# Fitting an antibody to a haptophyte dehydratase

A surface that mixes exposed hydrophobic side chains with charged ones poses a chemical problem: a binder must cover the nonpolar patch closely without stranding nearby charges away from water. Here an antibody Fv faced such a site on 4a-hydroxytetrahydrobiopterin dehydratase from Haptophyta. All structures, and the binding outcomes drawn from them, were computed rather than measured.

Target sequence: MPALPRWQLSEDNKLIRTRFVARDWAAAMRFFNGVSAIAEAEGHHPDLHLTNFREVSVELSTHAIGGLSLPDLVLAAKIDAIDVPLSAKWLKSPEGQPYASTPKTACPAAAD

Starting antibody: VH: QVQLQQSGPGLVKPSGTLSLTCAVSGASITSGLYWSWVRQSPGRGLEWIGGILLFRITHYSPSLKSRVTMSVDQPKNQFSLHLTSVTAADTAVYYCARSLLSDDYWGQGTLVTVSS VL: DIQLTQSPSSLSVSVGDRVTITCRASQAIDKYFAWYQQKPGKAPKLLLYAISNLQSGVPSRFSGSGSGTDFTLTISSLQPEDFATYYCQHHFFTVFFGGGTKVEIK

In silico complex, binder last:
Amino acid sequence: MPALPRWQLSEDNKLIRTRFVARDWAAAMRFFNGVSAIAEAEGHHPDLHLTNFREVSVELSTHAIGGLSLPDLVLAAKIDAIDVPLSAKWLKSPEGQPYASTPKTACPAAAD
Amino acid sequence: QVQLQQSGPGLVKPSGTLSLTCAVSGASITSGLYWSWVRQSPGRGLEWIGGILLFRITHYSPSLKSRVTMSVDQPKNQFSLHLTSVTAADTAVYYCARSLLSDDYWGQGTLVTVSS
Amino acid sequence: DIQLTQSPSSLSVSVGDRVTITCRASQAIDKYFAWYQQKPGKAPKLLLYAISNLQSGVPSRFSGSGSGTDFTLTISSLQPEDFATYYCQHHFFTVFFGGGTKVEIK
């Protein structure tokens, strides 16, 4: 999505998700700790998934309404600001392109 | 610099459909997180009609939900409002906007009168 | 649905006065709360977003505070250009505005 290039809208329009392959386990865990701090400060918590020790997925939605709300977009933008070392091989793959080419400029929601 | 230009008829017959278009210049419509319509009738304050989140997801005011649709025309860089079955209560100044968090871009306003 | 109740509905004040406008939500809400100023014949203008963040180009005499159900806009020393109607707003997935507060010259 142009406004949130790393995030994809689900087919039913009820959530957004991002996925990446971290450099290693430690990078993935530091990323989750960064997400945890943002989630606690915002009072809004994403679903976090770690598989194959460094494959990270994050899903954002607002359960109470069965869809997306403003807090989901704010968290997505703040999560995008977390600096995470990524797998160099994955960044060269088609799946890594949104992360390889994403500008560093935050969207208005992240500027909070 | 982002600018919003409204167009559409200022007079609509009762039971007809109010249709307005907001043309966006200075940025692609896909670069905004949220595009909305707000109205203000004489003697009433601001009333949100609905909005388009992430260029796809529409949310509508609960009081208007059964009569309102909004759409994006991405090639024309425009978004539109349609309100059906209008009555005199729908007479208002209508604004389009890009207004999420620090975003503060508004159209010029269009007075729409519902009259026989 | 969330109702936002502004108080007062109108004020008659003089230049230099401290102005306080309140907005009460019908239930506790998050920080995605804003204040708008509107002059006759003009679109609304954003003053504050996320409770207390001052919009670029807005004078520092405007400030916002609050949490839960009670929110306040303060103008520390009213200027001639501040005579306008002020609206509070909350955005979650739907948007609600307060009824407005008209600030008039005494």
């Amino acid at each position: 999505m142009p406004a949130l290039p790393r995030w994809q809208l689900s087919e039913d329009n009820k959530l957004i998700r991002t996925r990446f392959v971290a450099r290693d386990w430690a990078a993935a865990m530091r990323f989750f700790n960064g997400v945890s701090a943002i989630a606690e400060a915002e009072g809004h918590h994403p679903d976090l998934h770690l598989t194959n020790f460094r494959e990270v997925s994050v899903e954002l939605s607002t359960h109470a309404i069965g869809g997306l709300s403003l807090p989901d977009l704010v968290l997505a933008a703040k999560i995008d600001a977390i600096d995470v070392p990524l797998s160099a091989k994955w960044l060269k793959s088609p799946e890594g392109q949104p992360y390889a080419s994403t500008p560093k400029t935050a969207c208005p929601a992240a500027a909070d | 610099q982002v600018q919003l230009q409204q167009s559409g008829p200022g007079l609509v017959k009762p039971s007809g459909t109010l249709s307005l278009t907001c043309a966006v210049s200075g940025a692609s419509i896909t670069s905004g997180l949220y595009w909305s319509w707000v109205r203000q009738s004489p003697g009433r304050g601001l009333e949100w009609i609905g909005g388009i989140l992430l260029f796809r997801i529409t949310h509508y005011s609960p009081s208007l939900k059964s009569r309102v649709t909004m759409s994006v025309d991405q090639p024309k860089n425009q978004f539109s409002l349609h309100l059906t079955s209008v009555t005199a209560a729908d007479t208002a100044v209508y604004y389009c906007a890009r207004s999420l968090l620090s975003d503060d871009y508004w159209g010029q306003g269009t007075l729409v009168t519902v009259s026989s | 649905d969330i109702q936002l109740t502004q108080s007062p509905s109108s004020l008659s004040v003089s230049v230099g006065d401290r102005v306080t406008i309140t907005c009460r939500a019908s239930q506790a809400i998050d920080k995605y709360f804003a204040w708008y100023q509107q002059k006759p014949g003009k679109a609304p203008k954003l003053l504050l977003y996320a409770i207390s963040n001052l919009q670029s180009g807005v004078p520092s005499r405007f400030s916002g505070s609050g949490s839960g159900t009670d929110f306040t806009l303060t103008i520390s020393s009213l200027q001639p250009e501040d005579f306008a109607t002020y609206y509070c707003q909350h955005h979650f997935f739907t948007v609600f505005f307060g009824g407005g507060t008209k600030v008039e010259i005494k």

The prefixes H: and L: mark the antibody's heavy and light chains, and residues without a prefix belong to the target. Numbering is sequential along each chain.

## Step 1: H:L101E

Compared with the starting design, the H:L101E variant was predicted to bind tighter. The leucine in CDR-H3 had rested on A109, whereas glutamate packed against V74 and formed a salt bridge with K78, despite lying near the like charge of E42. H:Y34 and H:L53 also gained contact with L70. A polar tip probably suited this charged border better than a hydrocarbon. The variant became the current lead.

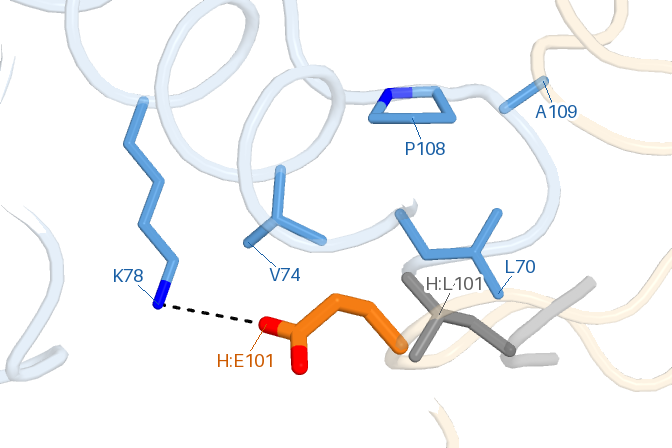
H:L101E is shown near L70, V74, K78 and A109, with the old side chain gray, the new one orange and target residues blue. The close-ups each come from a single predicted structure, whose polar contacts are dashed; only those that persist from model to model count as bonds in the text.

## Step 2: H:Y34E + L:F93L

Once H:Y34E + L:F93L was introduced, the modelled interaction was severely undermined. In CDR-H1, glutamate only grazed L70, which the tyrosine had covered. In CDR-L3, leucine kept the phenylalanine's contact with I65, but neighbouring L:F92 lost its backbone hydrogen bond to L70 and its packing on T62 and S69. A carboxylate beside L70 was plausibly costly, though either mutation could have contributed. Neither was kept.

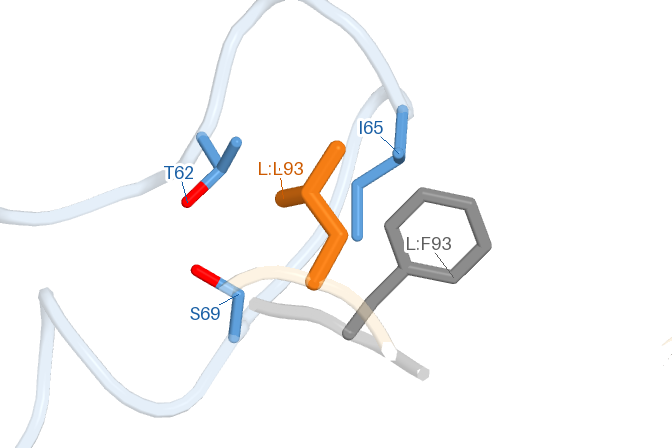
L:F93L is shown with target residues T62, I65 and S69.

## Step 3: H:L33V

The H:L33V variant's predicted affinity increased. Valine retained this CDR-H1 position's contacts with A3, L4 and L73 and added M1. H:L100 and H:E101 also met M1, while H:L54 released it and H:T30 let go of P2 and A3. The shorter side chain may have let the target's N-terminus settle against CDR-H3. The mutation joined H:L101E in the current lead.

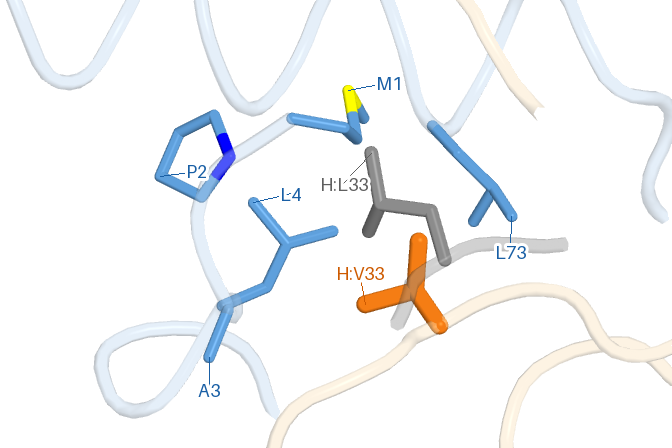
H:L33V is shown with target residues M1, P2, A3, L4 and L73.

## Step 4: H:Y34G

Against the current lead, the computed outcome for H:Y34G was a large loss. The tyrosine had lain against L70, but glycine made no lasting target contact, and adjacent H:V33 lost M1 and A3. H:E101 regained a salt bridge to K78 that the current lead lacked, yet this did not compensate. The ring probably both covered L70 and supported its own loop, and tyrosine was retained.

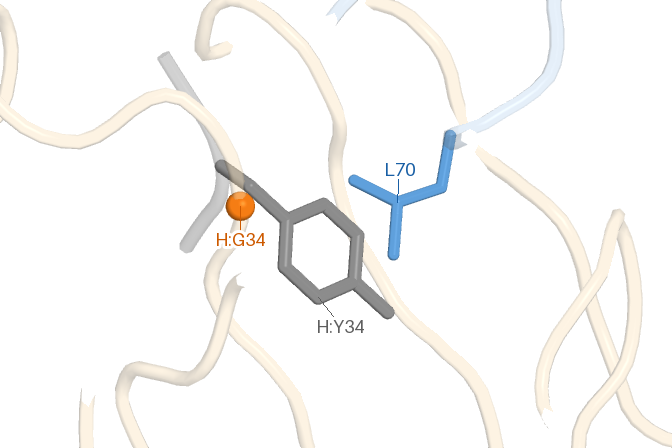
H:Y34G is shown beside target residue L70.

## Step 5: H:E101L + L:Y32N

Introducing H:E101L + L:Y32N sharply lowered predicted binding. The restored leucine kept V74 but lost M1. In CDR-L1, asparagine touched L70 in place of the tyrosine's hydrogen bond to E42 and packing on P71 and V74. Undoing step 1 was a likely cost, but this pair alone could not apportion the loss, and it was discarded.

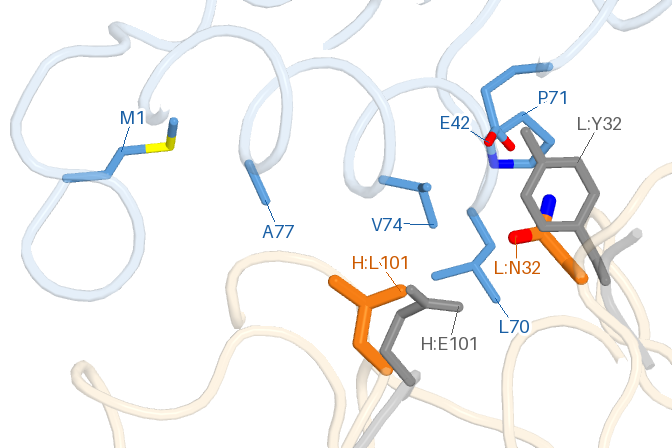
H:E101L + L:Y32N is shown with target residues M1, E42, L70, P71 and V74.

## Step 6: H:L53I + L:H91R

The H:L53I + L:H91R variant was predicted to bind more weakly than the current lead. In CDR-H2, leucine had spanned L68, S69, L70 and L73, whereas isoleucine reached only L70 and L73. In CDR-L3, arginine scarcely met L70, where histidine had packed. Either branching closer to the backbone or a charge beside the nonpolar patch could have spoiled the fit. Both mutations were dropped.

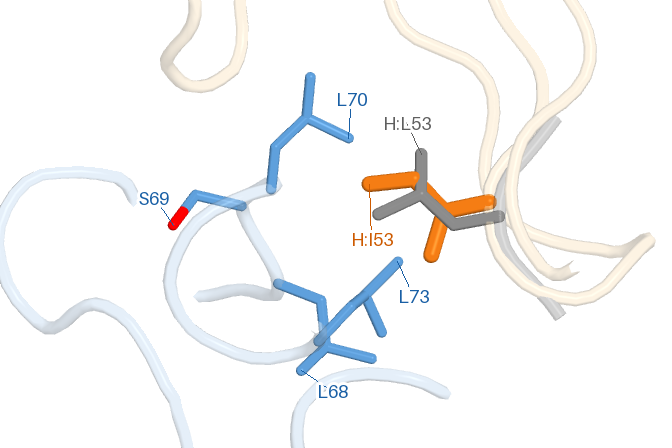
H:L53I is shown with target residues L68, S69, L70 and L73.

## Step 7: H:R98T

Once H:R98T was made, the predicted interaction was greatly weakened. This CDR-H3 arginine had only brushed M1, and the threonine variant could not be placed reliably on the target, so contacts did not explain the result. Arginine, which may have supported the loop's shape, stayed.

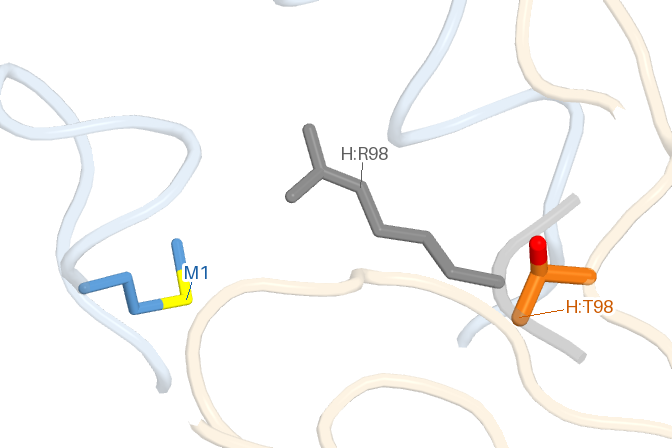
H:R98T is shown with target residue M1.

## Step 8: H:E101Y + L:H91Q

The H:E101Y + L:H91Q variant's computed affinity was roughly maintained. Tyrosine kept the glutamate's contacts with M1 and V74, and it also packed against K78 and hydrogen-bonded to it. Glutamine gave up the histidine's packing on L70 for glancing contact with L70 and P71. Tyrosine's hydroxyl may have served as an alternative polar tip, although opposing effects of the mutations could also have cancelled. The current lead was unchanged.

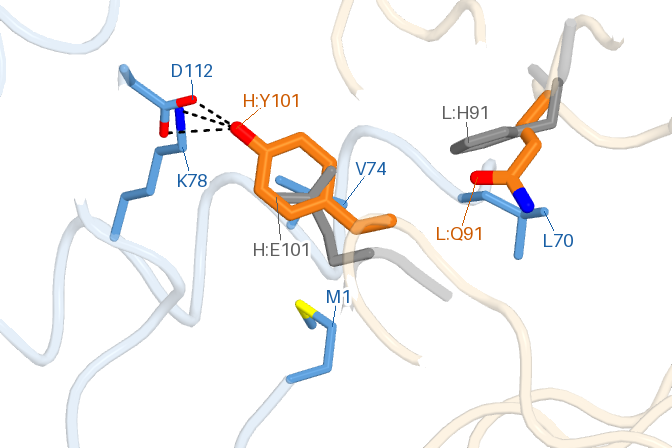
H:E101Y + L:H91Q is shown with target residues M1, L70, V74, K78 and D112.

## Step 9: H:L100A

The predicted outcome for H:L100A, relative to the current lead, was a heavy loss. This CDR-H3 leucine had contacted M1 and the helical residues L70, L73 and V74. Alanine reached only L70, and H:V33 and H:E101 also lost M1. A methyl group was apparently too small to cover the hydrophobic face of the helix, and leucine remained.

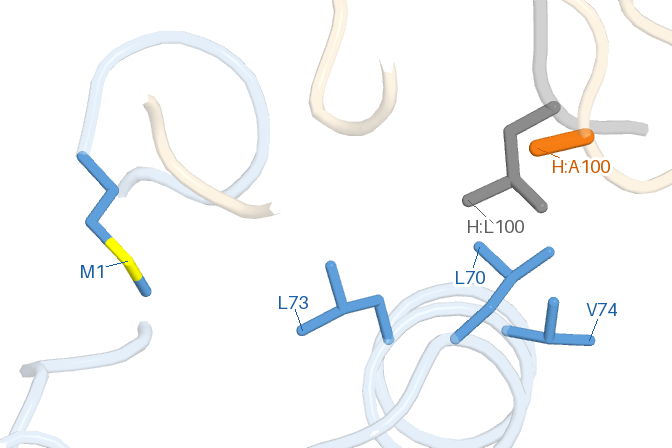
H:L100A is shown with target residues M1, L70, L73 and V74.

## Step 10: H:L53F

Introducing H:L53F greatly lowered modelled binding. Phenylalanine preserved the leucine's contacts with S69, L70 and L73 but not L68. That target residue also lost its packing with H:I57 and the hydrogen bond from H:H59 to its backbone. The bulkier ring may have displaced this target loop from CDR-H2. The mutation was rejected.

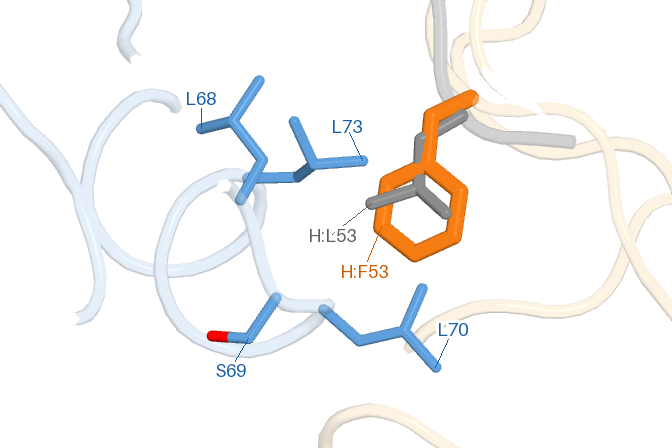
H:L53F is shown with target residues L68, S69, L70 and L73.

## Step 11: H:L53T

Set against the current lead, the H:L53T variant was expected to bind more weakly. Of the leucine's partners, the smaller, more polar threonine held only L73. Its neighbours shifted, with H:L54 and H:F55 reaching L4 while H:R56 lost L9. Together with the isoleucine and phenylalanine variants, this suggested that leucine's shape mattered as well as its hydrophobicity. Leucine was kept.

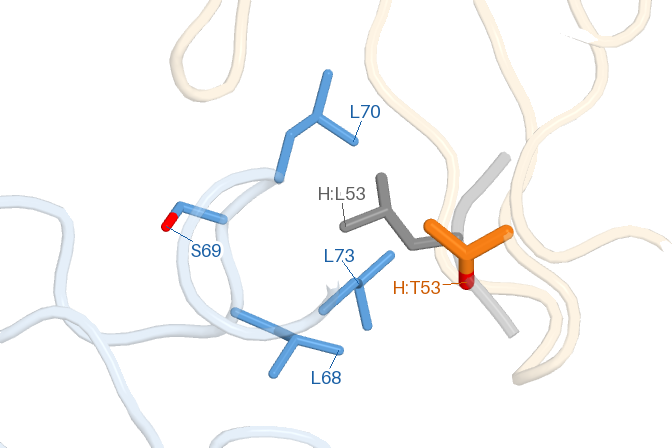
H:L53T is shown with target residues L68, S69, L70 and L73.

## Step 12: H:T30R

With H:T30R in place, the computed interaction was badly undermined. The CDR-H1 threonine had hardly touched A3, whereas arginine packed on P2 and made a backbone hydrogen bond with A3. Elsewhere, H:I57 lost L68, L:F93 lost S69, and H:S102 lost its hydrogen bond to the M1 backbone. The local gains may have come at the expense of the wider fit, although the contacts did not clearly explain so large a loss. Threonine stayed.

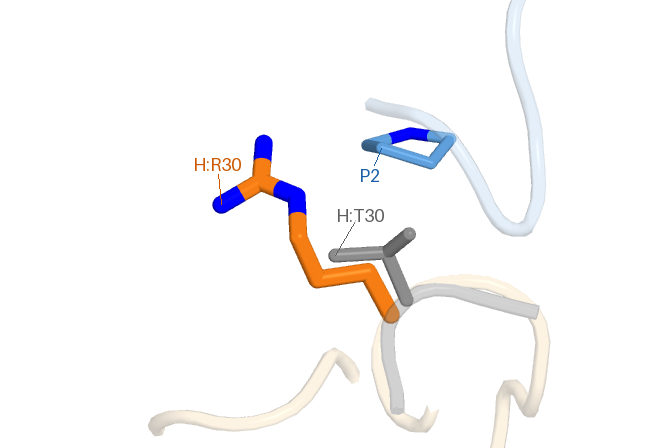
H:T30R is shown beside target residue P2.

## Step 13: H:L100F + L:F93M

The H:L100F + L:F93M variant's predicted affinity decreased steeply. H:F100 kept L70, L73 and V74 but exchanged M1 for A77, and H:V33 parted from M1, A3 and L4. L:M93 held I65 but lost S69. The larger ring in CDR-H3 may have crowded out the target's N-terminus, though its effect was not isolated. The pair was not carried forward.

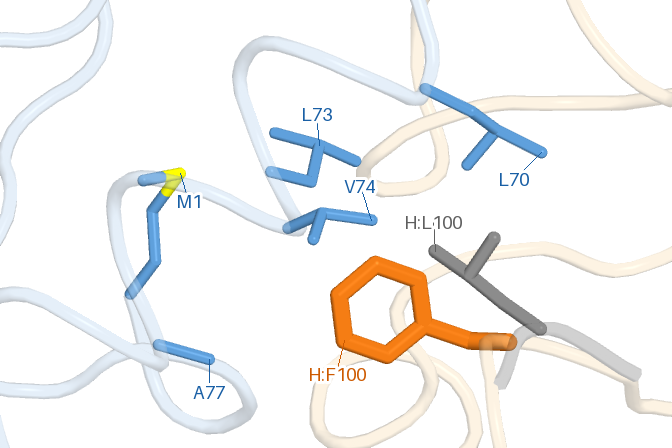
H:L100F is shown with target residues M1, L70, L73, V74 and A77.

## Step 14: H:L100A + L:F93V

For H:L100A + L:F93V, the modelled outcome was a large loss against the current lead. Alanine reduced the leucine's broad packing to a faint touch on L70, while valine kept I65 but not S69. Since H:L100A alone had been very damaging in step 9, it probably sufficed here, leaving the valine's effect unknown. Neither was adopted.

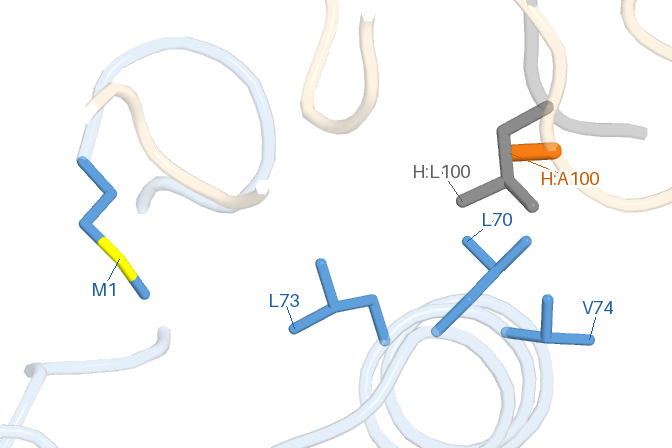
H:L100A is shown among target residues M1, L70, L73 and V74.

## Step 15: L:Y32N

Introducing L:Y32N left predicted binding essentially intact. Asparagine stayed on P71 but gave up the tyrosine's contact with V74 and hydrogen bond to E42, while L:F92 gained I65. That hydrogen bond therefore seemed dispensable, and the loss in step 5 more likely arose from H:E101L, alone or in combination. With no gain, the current lead kept its tyrosine.

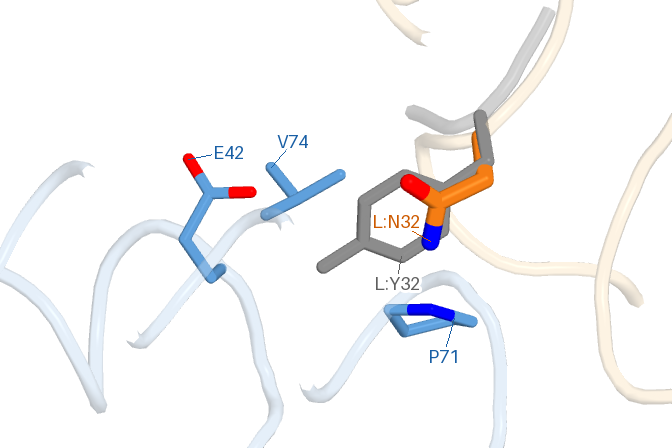
L:Y32N is shown with target residues E42, P71 and V74.

## Step 16: H:E101F

The H:E101F variant was predicted to bind far more weakly than the current lead. Phenylalanine kept V74, left M1 and reached L70, C107, P108 and A109, while H:V33 lost M1, A3 and L4. Like the original leucine, it leaned toward the target's C-terminal tail. The contrast with glutamate, and with tyrosine in the paired mutation of step 8, suggested that this position favoured a polar group. Glutamate was retained.

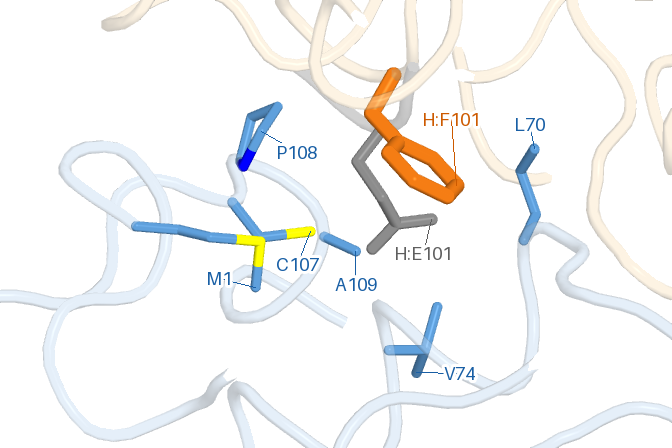
H:E101F is shown with target residues M1, L70, V74, C107, P108 and A109.

## Step 17: H:L54F + L:F93S

Once H:L54F + L:F93S was introduced, the predicted interaction was strengthened. The CDR-H2 leucine had touched L73, whereas phenylalanine lay against L4, W7, Q8, L9 and I16. Serine in CDR-L3 kept I65 and lost S69. Elsewhere, H:V33 released A3, H:I57 released L68 and H:L100 released M1. Aromatic packing on a second, largely nonpolar patch was a plausible source of the gain, but neither mutation was tested alone. Both were kept.

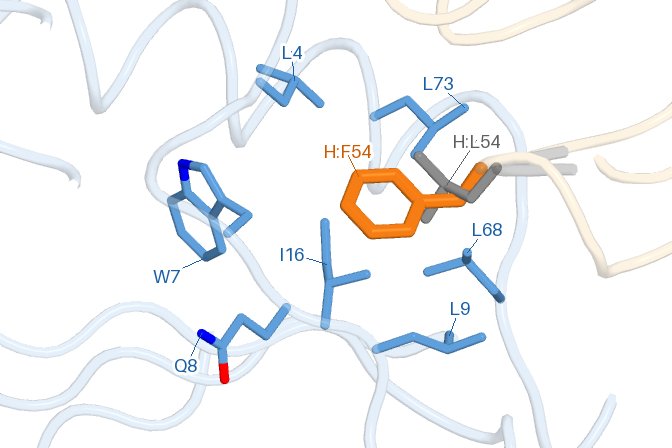
H:L54F is shown with target residues L4, W7, Q8, L9, I16 and L73.

## The final design

The best design carried H:L33V + H:L54F + H:L101E + L:F93S. It had a confidently modelled interface and was predicted to bind far better than the starting antibody.

Final sequence: VH: QVQLQQSGPGLVKPSGTLSLTCAVSGASITSGVYWSWVRQSPGRGLEWIGGILFFRITHYSPSLKSRVTMSVDQPKNQFSLHLTSVTAADTAVYYCARSLESDDYWGQGTLVTVSS VL: DIQLTQSPSSLSVSVGDRVTITCRASQAIDKYFAWYQQKPGKAPKLLLYAISNLQSGVPSRFSGSGSGTDFTLTISSLQPEDFATYYCQHHFSTVFFGGGTKVEIK

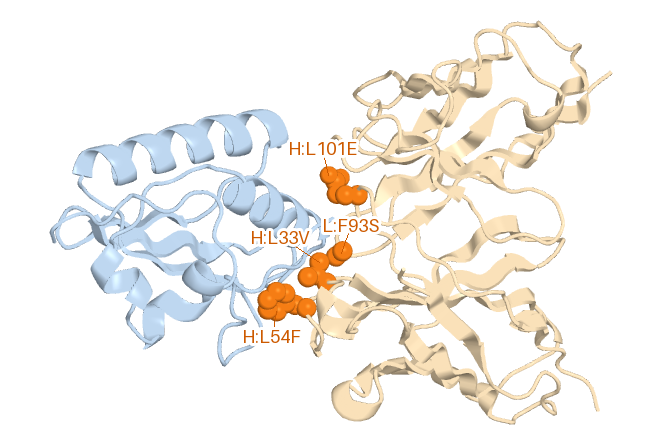
The whole final complex is shown with the target pale blue, the antibody pale orange and the side chains that differ from the start as orange spheres.

## What this target wants from a binder

The predictions favoured closely fitted nonpolar cover over the target helix bearing L70, L73 and V74. Leucines H:L53 and H:L100 and the ring of H:Y34 supplied it, and every variant that replaced one of them fared worse. Hydrogen bonds to the target's backbone surrounded this core, from H:H59 to L68, from L:F92 to L70, and from H:S102 and H:D103 to M1.

Around the core, the models preferred compact H:V33 beside the target's N-terminus and a polar-tipped residue such as H:E101 near V74 and K78, although its salt bridge did not persist. Aromatic H:F54 against the patch around W7 was favoured when paired with small L:S93, and L:Y32 tolerated asparagine.

The predictions argued against shrinking or enlarging the core leucines, removing the ring of H:Y34, or replacing H:E101 with a purely hydrophobic residue. They also disfavoured H:T30R and H:R98T, a warning that residues with little target contact were not necessarily free to change.